Interviewer: The target is the competence protein ComFB from Bacillota, possibly just one domain of it: MLMNYMEEIVSRYLDKILKDPEYASICKCNFCKDDIKAMALNNLNPFYITTKRGEVYAEYSSYEIQHQAEIIKEVIKAAEFVSLHPNH

The starting binder is a nanobody, numbered sequentially along its chain: EVQLQESGGGLVQAGGSLRLSCAASGRTSGILLMGWFRQAPGKEREFVAEISRVGGITYYADSVKGRFTISRDNAKNTVYLQMNSLKPEDTAVYYCAARLIEGDYFDYWGQGTQVTVSS

Modelled complex:
Amino acid sequence: MLMNYMEEIVSRYLDKILKDPEYASICKCNFCKDDIKAMALNNLNPFYITTKRGEVYAEYSSYEIQHQAEIIKEVIKAAEFVSLHPNH
Amino acid sequence: EVQLQESGGGLVQAGGSLRLSCAASGRTSGILLMGWFRQAPGKEREFVAEISRVGGITYYADSVKGRFTISRDNAKNTVYLQMNSLKPEDTAVYYCAARLIEGDYFDYWGQGTQVTVSS
């Protein structure tokens, strides 16, 4: 199955960031979450992979660690932007 | 500037536990990631674990996954490494490191703390 692994990473990072007390005021509805994810993904390079039954290989973890700082920065920027421009 | 100070190292028997601490001082609000690296005699320094300041996002080296836990206390600007089920091959100097939001790498390092695991 072809997938953009960056979508998985961004989704996990957003869930953790929204639990942080500093970000407690940001809307957690599915619409706002999708807006945040879309904005972050549009500012990150995709990482397309093929998987069988969702198996994640060690080299994918190395990619995630190598790019962690950029991914965190883009998710935070997107969360802050959407919080100022909610669509609901 | 960021200064890092490790503590908690020592001698422990195989199967035992230790908890390392790393206190950060200075411009701590600019820290993006804090982590632990280790260096055994005659070997290259290797990554052990890291945690983000926001969100508490963690990663571990495969060799320590399931045995070591990194955690943070942002109010104290401190990260911890709980090391369980220690093995002689975990013997090393453990270094705390920090990466700033504006930095490309882990640019700040502590002095290191010795961990020795006897068989």

How does it sit?

Designer: It lies against the target's helices and an adjoining loop, mostly using CDR2, with help from CDR1, CDR3 and a framework salt bridge. All structures and binding effects here are computed from modelled interfaces, not measured.

Interviewer: The first candidate is S52D in CDR2, where serine grazes the target's Gln68 and Ile72. What happens?

Designer: It is much less likely to bind, by the model, and has no reliable pose. Burying a charge beside hydrophobic Ile72 is probably costly.

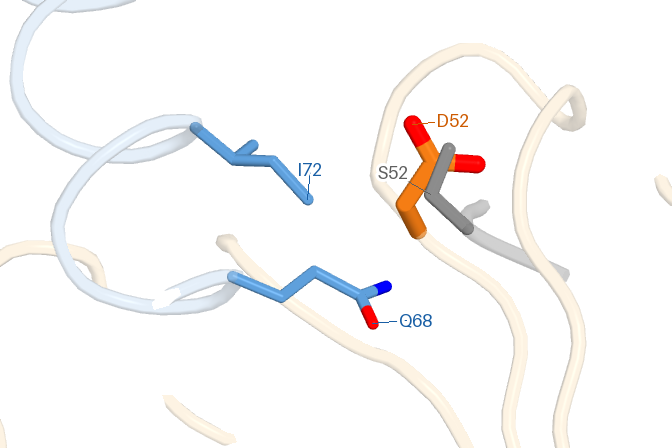
S52D beside target Gln68 and Ile72, with the old side chain gray, the new one orange and target residues blue. Throughout, dashed lines are the polar contacts of just the one model drawn; a bond that most other predictions lack is treated as absent in the text.

Interviewer: And G55A? This CDR2 glycine makes a backbone hydrogen bond to the target's Asp20.

Designer: The model makes binding less likely and cannot place the binder confidently. The loop may need glycine's small size or unusual backbone freedom.

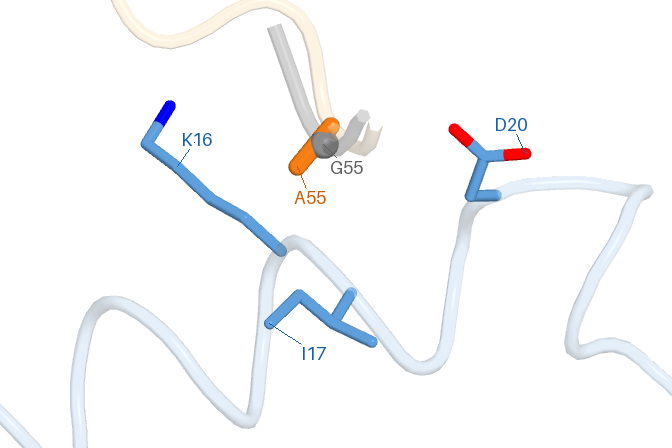
G55A with target Lys16, Ile17 and Asp20.

Interviewer: What about G55L, at that same contact with Asp20?

Designer: Binding is predicted to be much less likely, again without a dependable pose. A larger side chain plausibly adds crowding.

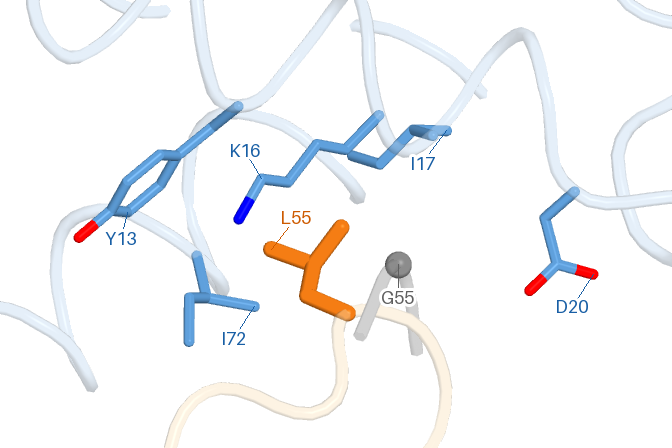
G55L with target Tyr13, Lys16, Ile17, Asp20 and Ile72.

Interviewer: In CDR1, Leu33 rests against the target's Gln68. How does L33F fare?

Designer: It is less likely to bind, by the model. The pose is uncertain, but a rigid ring may fit poorly against this helix.

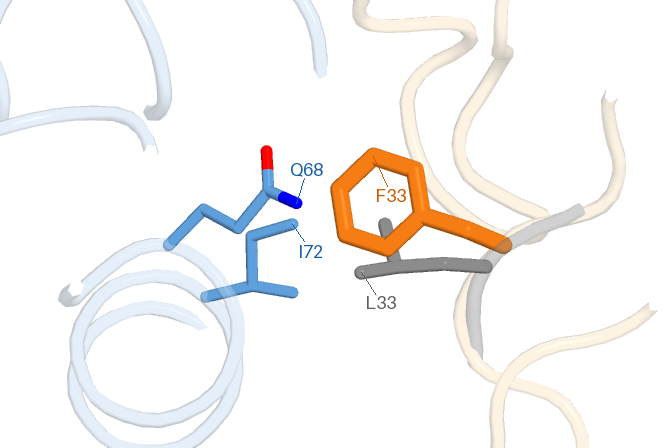
L33F near target Gln68 and Ile72.

Interviewer: Next come L32M and E50L together. Leu32 in CDR1 touches the target's Ala69 and Ile72, while Glu50 in CDR2 brushes its Ile65 and Gln68.

Designer: The pair lowers the predicted chance of binding. No convincing pose emerges, and the effects of the substitutions cannot be separated.

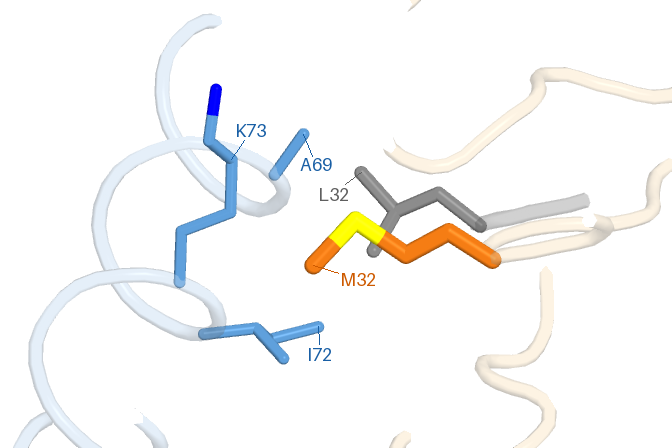
L32M with target Ala69, Ile72 and Lys73.

Interviewer: What does L33T do, replacing the leucine against the target's Gln68?

Designer: By the model, it is about as likely to bind as the parent, the best design so far, which stays. Thr33 only skims the target's Ile72. Binder Asp104 gains a salt bridge to target Lys73, while binder Tyr59 loses its hydrogen bond to Glu64. These and other shifts may cancel out.

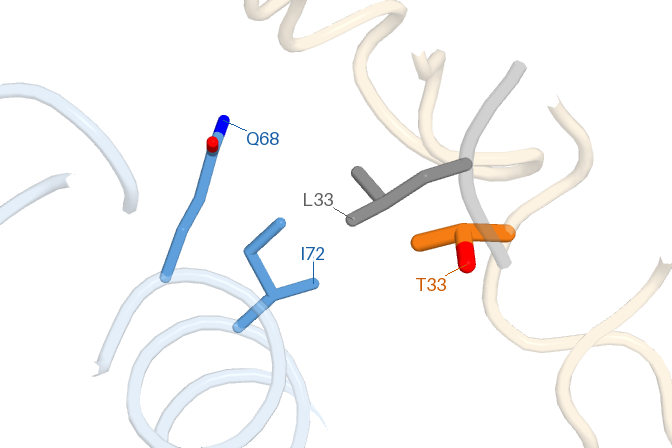
L33T beside target Gln68 and Ile72.

Interviewer: Suppose L33Y joins Y59W. Leu33 meets the target's Gln68. Tyr59, in CDR2, hydrogen-bonds to target Tyr13 and Glu64 and lies against both, plus Ile65 and Gln68.

Designer: That candidate is much less likely to bind, by the model, and finds no settled pose. Both side chains grow, so either could crowd the helix.

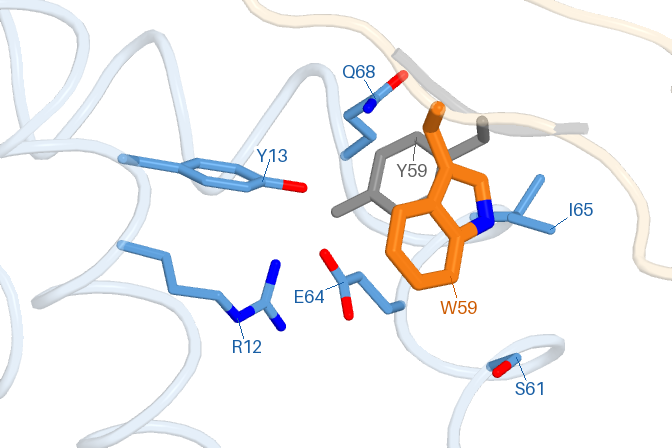
Y59W with target Arg12, Tyr13, Ser61, Glu64, Ile65 and Gln68.

Interviewer: And L33A with R99L? Leu33 touches the target's Gln68, and Arg99 in CDR3 just reaches its Ala69.

Designer: The model rates binding less likely and offers no trustworthy pose. Alanine gives up surface and leucine removes a charge, but which matters is unclear.

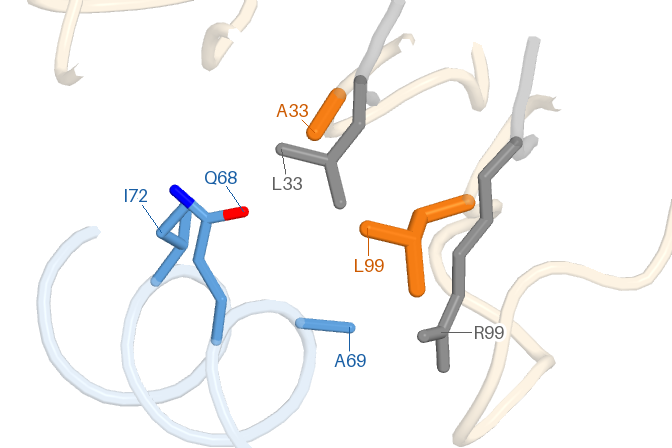
L33A and R99L with target Gln68, Ala69 and Ile72.

Interviewer: Now Y59L, replacing the tyrosine that hydrogen-bonds to the target's Tyr13 and Glu64 and also touches Ile65 and Gln68.

Designer: This is much more likely to bind, by the model, and becomes the parent. Leu59 gives up the hydrogen bonds but still nestles against the target's Glu64, Ile65 and Gln68, and binder Ile57 now reaches target Ile17. A smaller, nonaromatic side chain may let CDR2 settle better.

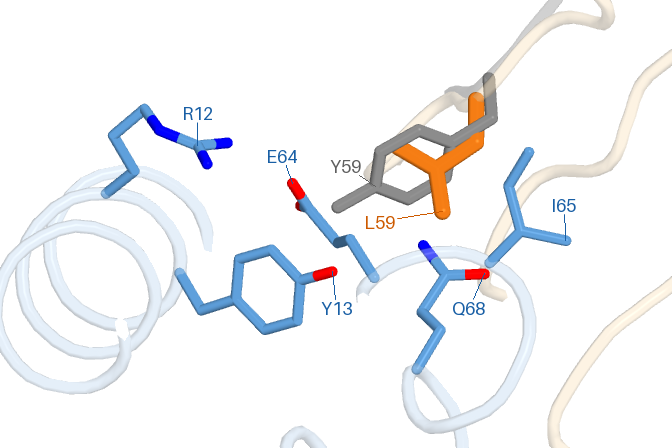
Y59L with target Arg12, Tyr13, Glu64, Ile65 and Gln68.

Interviewer: What about G55D with G56F in CDR2? Gly55 holds the target's Asp20 through its backbone, and Gly56 lightly touches target Lys16.

Designer: Predicted binding becomes much less likely, with no firm pose. Losing either glycine could strain the loop, and the new aspartate might repel Asp20.

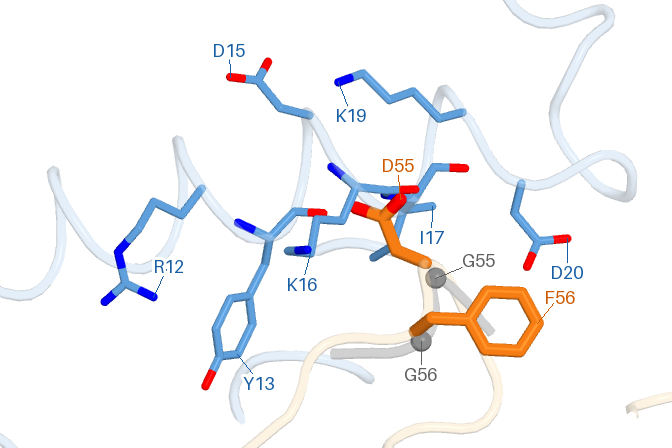
G55D and G56F laid onto the parent's pose, near target Tyr13, Lys16, Ile17 and Asp20.

Interviewer: Ile57 in CDR2 contacts the target's Tyr13, Lys16, Ile17 and Ile72, with a backbone hydrogen bond to Gln68. What does I57V do?

Designer: It leaves the binder less likely to bind, by the model. Valine keeps the hydrogen bond and the Tyr13 and Lys16 contacts but misses both target isoleucines. It seems too short to fill the hydrophobic space.

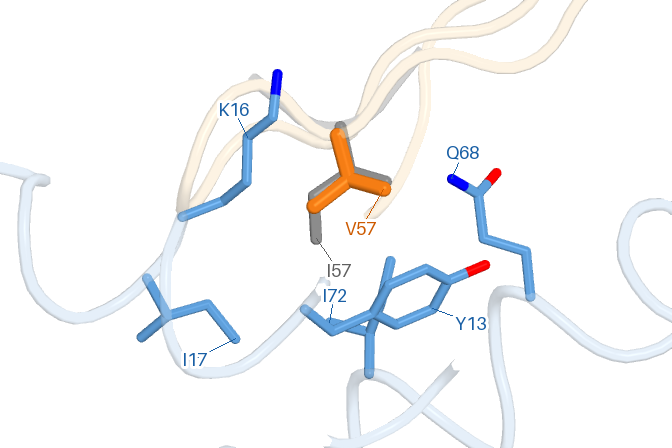
I57V with target Tyr13, Lys16, Ile17, Gln68 and Ile72.

Interviewer: And V54P, also in CDR2? Valine sits against the target's Ile17, Asp20, Tyr23 and Ile76.

Designer: The model finds this more likely to bind, so it is the new parent, with Y59L retained. Pro54 touches the target's Tyr23, Ile72 and Ile76. Its ring probably suits that hydrophobic patch and may stiffen the loop in a useful shape.

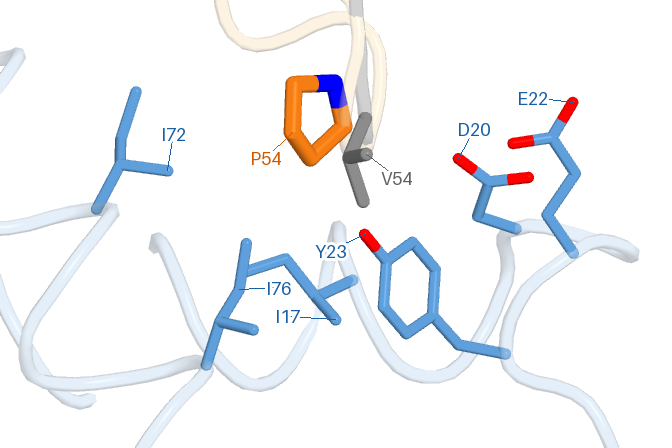
V54P with target Ile17, Asp20, Glu22, Tyr23, Ile72 and Ile76.

Interviewer: In this parent, Leu33 touches the target's Ala69. How does L33Y do alone?

Designer: By the model, it is much less likely to bind, and the pose is unresolved. As with phenylalanine, the ring seems too bulky here.

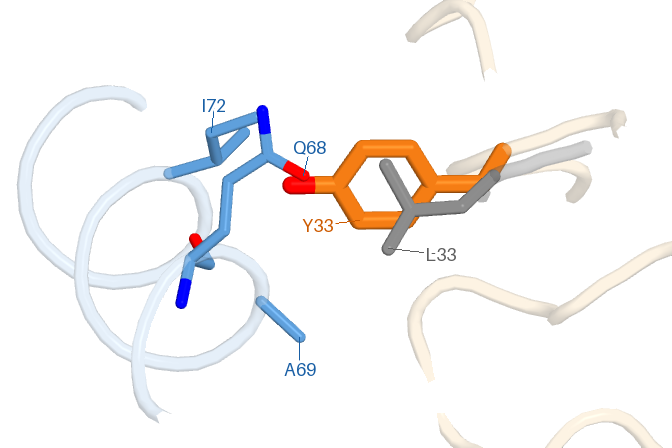
L33Y with target Gln68, Ala69 and Ile72.

Interviewer: Then L59F, where leucine meets the target's Glu64, Ile65 and Gln68?

Designer: Binding is much less likely in the prediction. Phe59 keeps those contacts and adds target Tyr13, but the binder's Leu33, Phe47 and Glu50 lose their hold on Ala69, Ile65 and Gln68, respectively. The ring may prop the binder away from that helix.

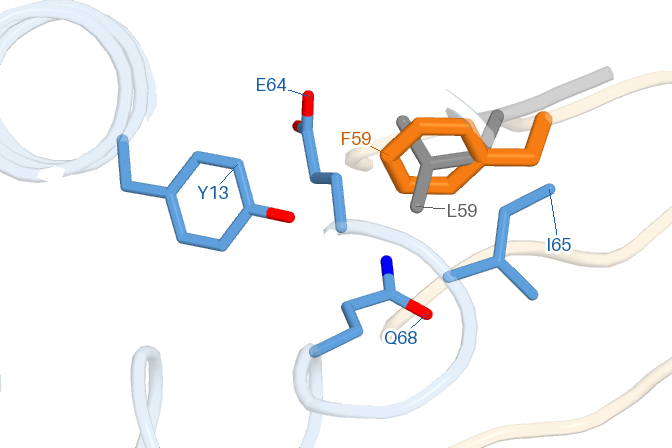
L59F with target Tyr13, Glu64, Ile65 and Gln68.

Interviewer: Arg99 now leans on the target's Ala69. What comes of R99Y?

Designer: The modelled likelihood of binding is about unchanged, and the parent stays. Tyrosine also covers Ala69, and binder Gly103 gains a backbone hydrogen bond to target Lys73. Arginine's charge appears dispensable.

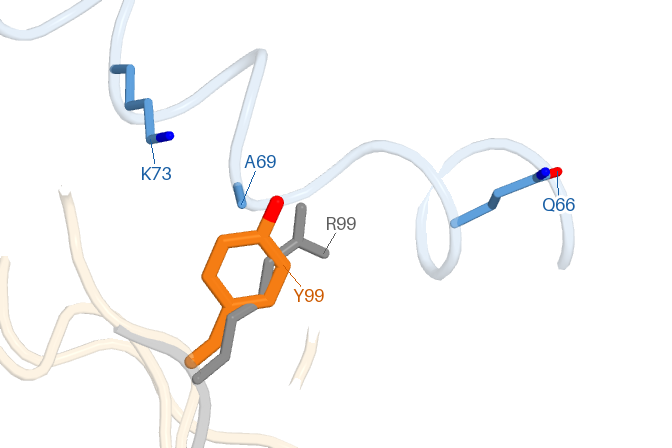
R99Y with target Gln66, Ala69 and Lys73.

Interviewer: And I57W, replacing the isoleucine among the target's Tyr13, Lys16, Ile17 and Ile72, with its backbone bond to Gln68?

Designer: It is less likely to bind, by the model. Tryptophan touches all those residues but loses the hydrogen bond. Despite gains elsewhere, including a salt bridge from binder Arg53 to target Glu22, the binder's Leu33, Phe47 and Glu50 lose their helix contacts. The larger side chain probably shifts the whole fit.

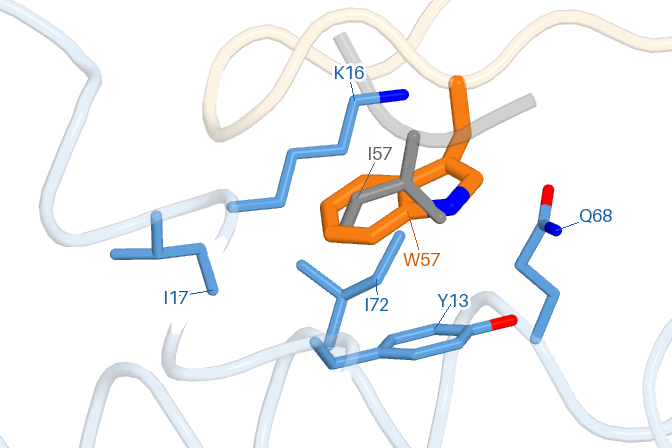
I57W with target Tyr13, Lys16, Ile17, Gln68 and Ile72.

Interviewer: What about M34I with E50T? Met34 in CDR1 has no consistent target contact, and Glu50 lies against the target's Gln68.

Designer: Together they make binding more likely, by the model, and both carry forward into the parent. Thr50 hydrogen-bonds to Gln68, while Ile34 still has no steady contact. Binder Arg99 also ends up near the like-charged target Lys73. The new bond may help, but so might altered packing inside the nanobody, so neither substitution gets sole credit.

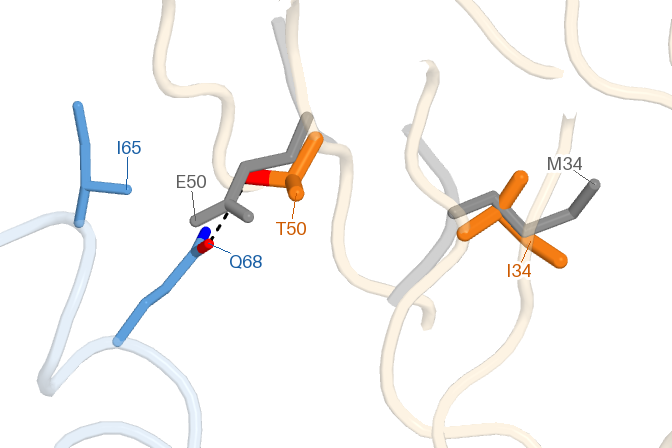
E50T and M34I with target Ile65 and Gln68.

Interviewer: Consider T50N with G55H. Thr50 hydrogen-bonds to the target's Gln68, and Gly55's backbone to its Asp20.

Designer: The model judges this much less likely to bind. Asn50 keeps the Gln68 bond. His55 trades Asp20 for a hydrogen bond to target Tyr23 and contacts with Ile17, Tyr23 and Ile76, while binder Pro54 loses Tyr23 and Ile72. Histidine may displace the proline, though its effect is not isolated.

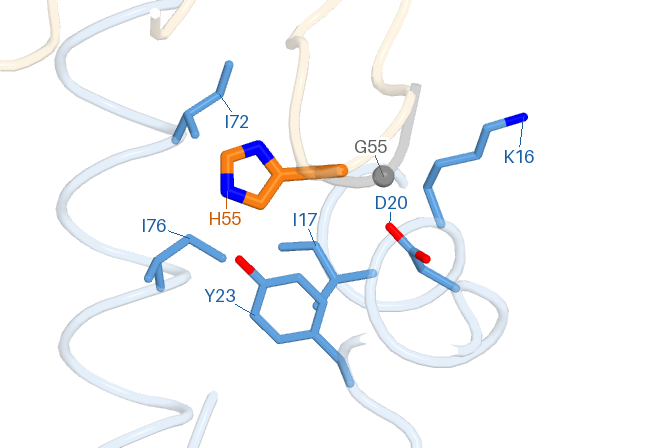
G55H with target Lys16, Ile17, Asp20, Tyr23, Ile72 and Ile76.

Interviewer: And L33Y with L59H? Leu33 touches the target's Gln68 and Ala69, and Leu59 its Glu64, Ile65 and Gln68.

Designer: This pair is much less likely to bind, by the model. Tyr33 adds target Ile72, but His59 keeps only Ile65, and binder Thr50's hydrogen bond disappears. L33Y already fares badly alone, so histidine's share is uncertain.

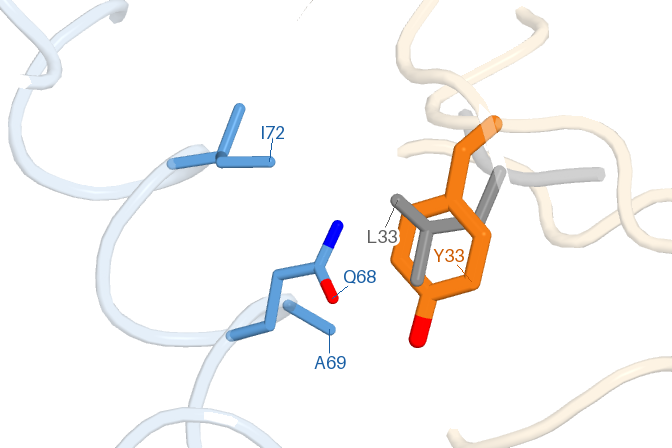
L33Y with target Gln68, Ala69 and Ile72.

Interviewer: Which design comes out best overall?

Designer: The one carrying M34I, E50T, V54P and Y59L. By the model, it is much more likely to bind than the start, and its predicted interface is confident. Its sequence is: EVQLQESGGGLVQAGGSLRLSCAASGRTSGILLIGWFRQAPGKEREFVATISRPGGITLYADSVKGRFTISRDNAKNTVYLQMNSLKPEDTAVYYCAARLIEGDYFDYWGQGTQVTVSS

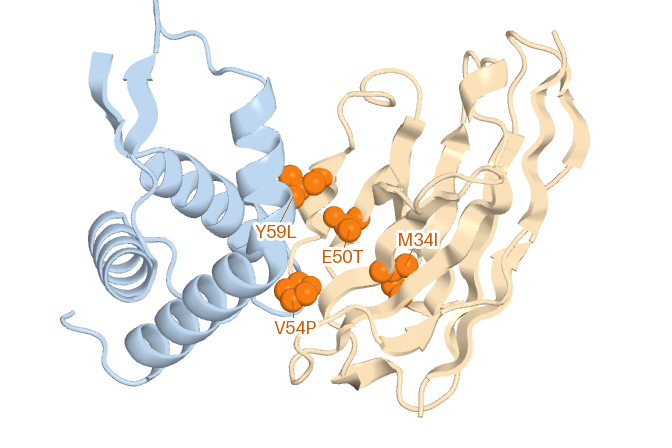
The final complex, target pale blue and binder pale orange, with side chains that differ from the start as orange spheres.

Interviewer: So what does this target want from a binder?

Designer: The predictions favor a compact, largely hydrophobic CDR2. That means proline at 54 against the target's Tyr23, Ile72 and Ile76, glycine at 55 bonding to Asp20, isoleucine at 57 reaching Ile17 and Ile72, and leucine at 59 along Glu64, Ile65 and Gln68. Threonine at 50, assessed only alongside isoleucine at 34, offers Gln68 a hydrogen bond. The binder's Leu32, Leu33, Phe47 and Ile101 support the fit along the same helix, with threonine tolerated at 33 and tyrosine at 99.

The predictions disfavor aromatic rings at 33 and 59, aspartate at 52, replacing Gly55, and shrinking or enlarging Ile57. A side chain that touches more of the target can still fare worse when its neighbors lose their grip.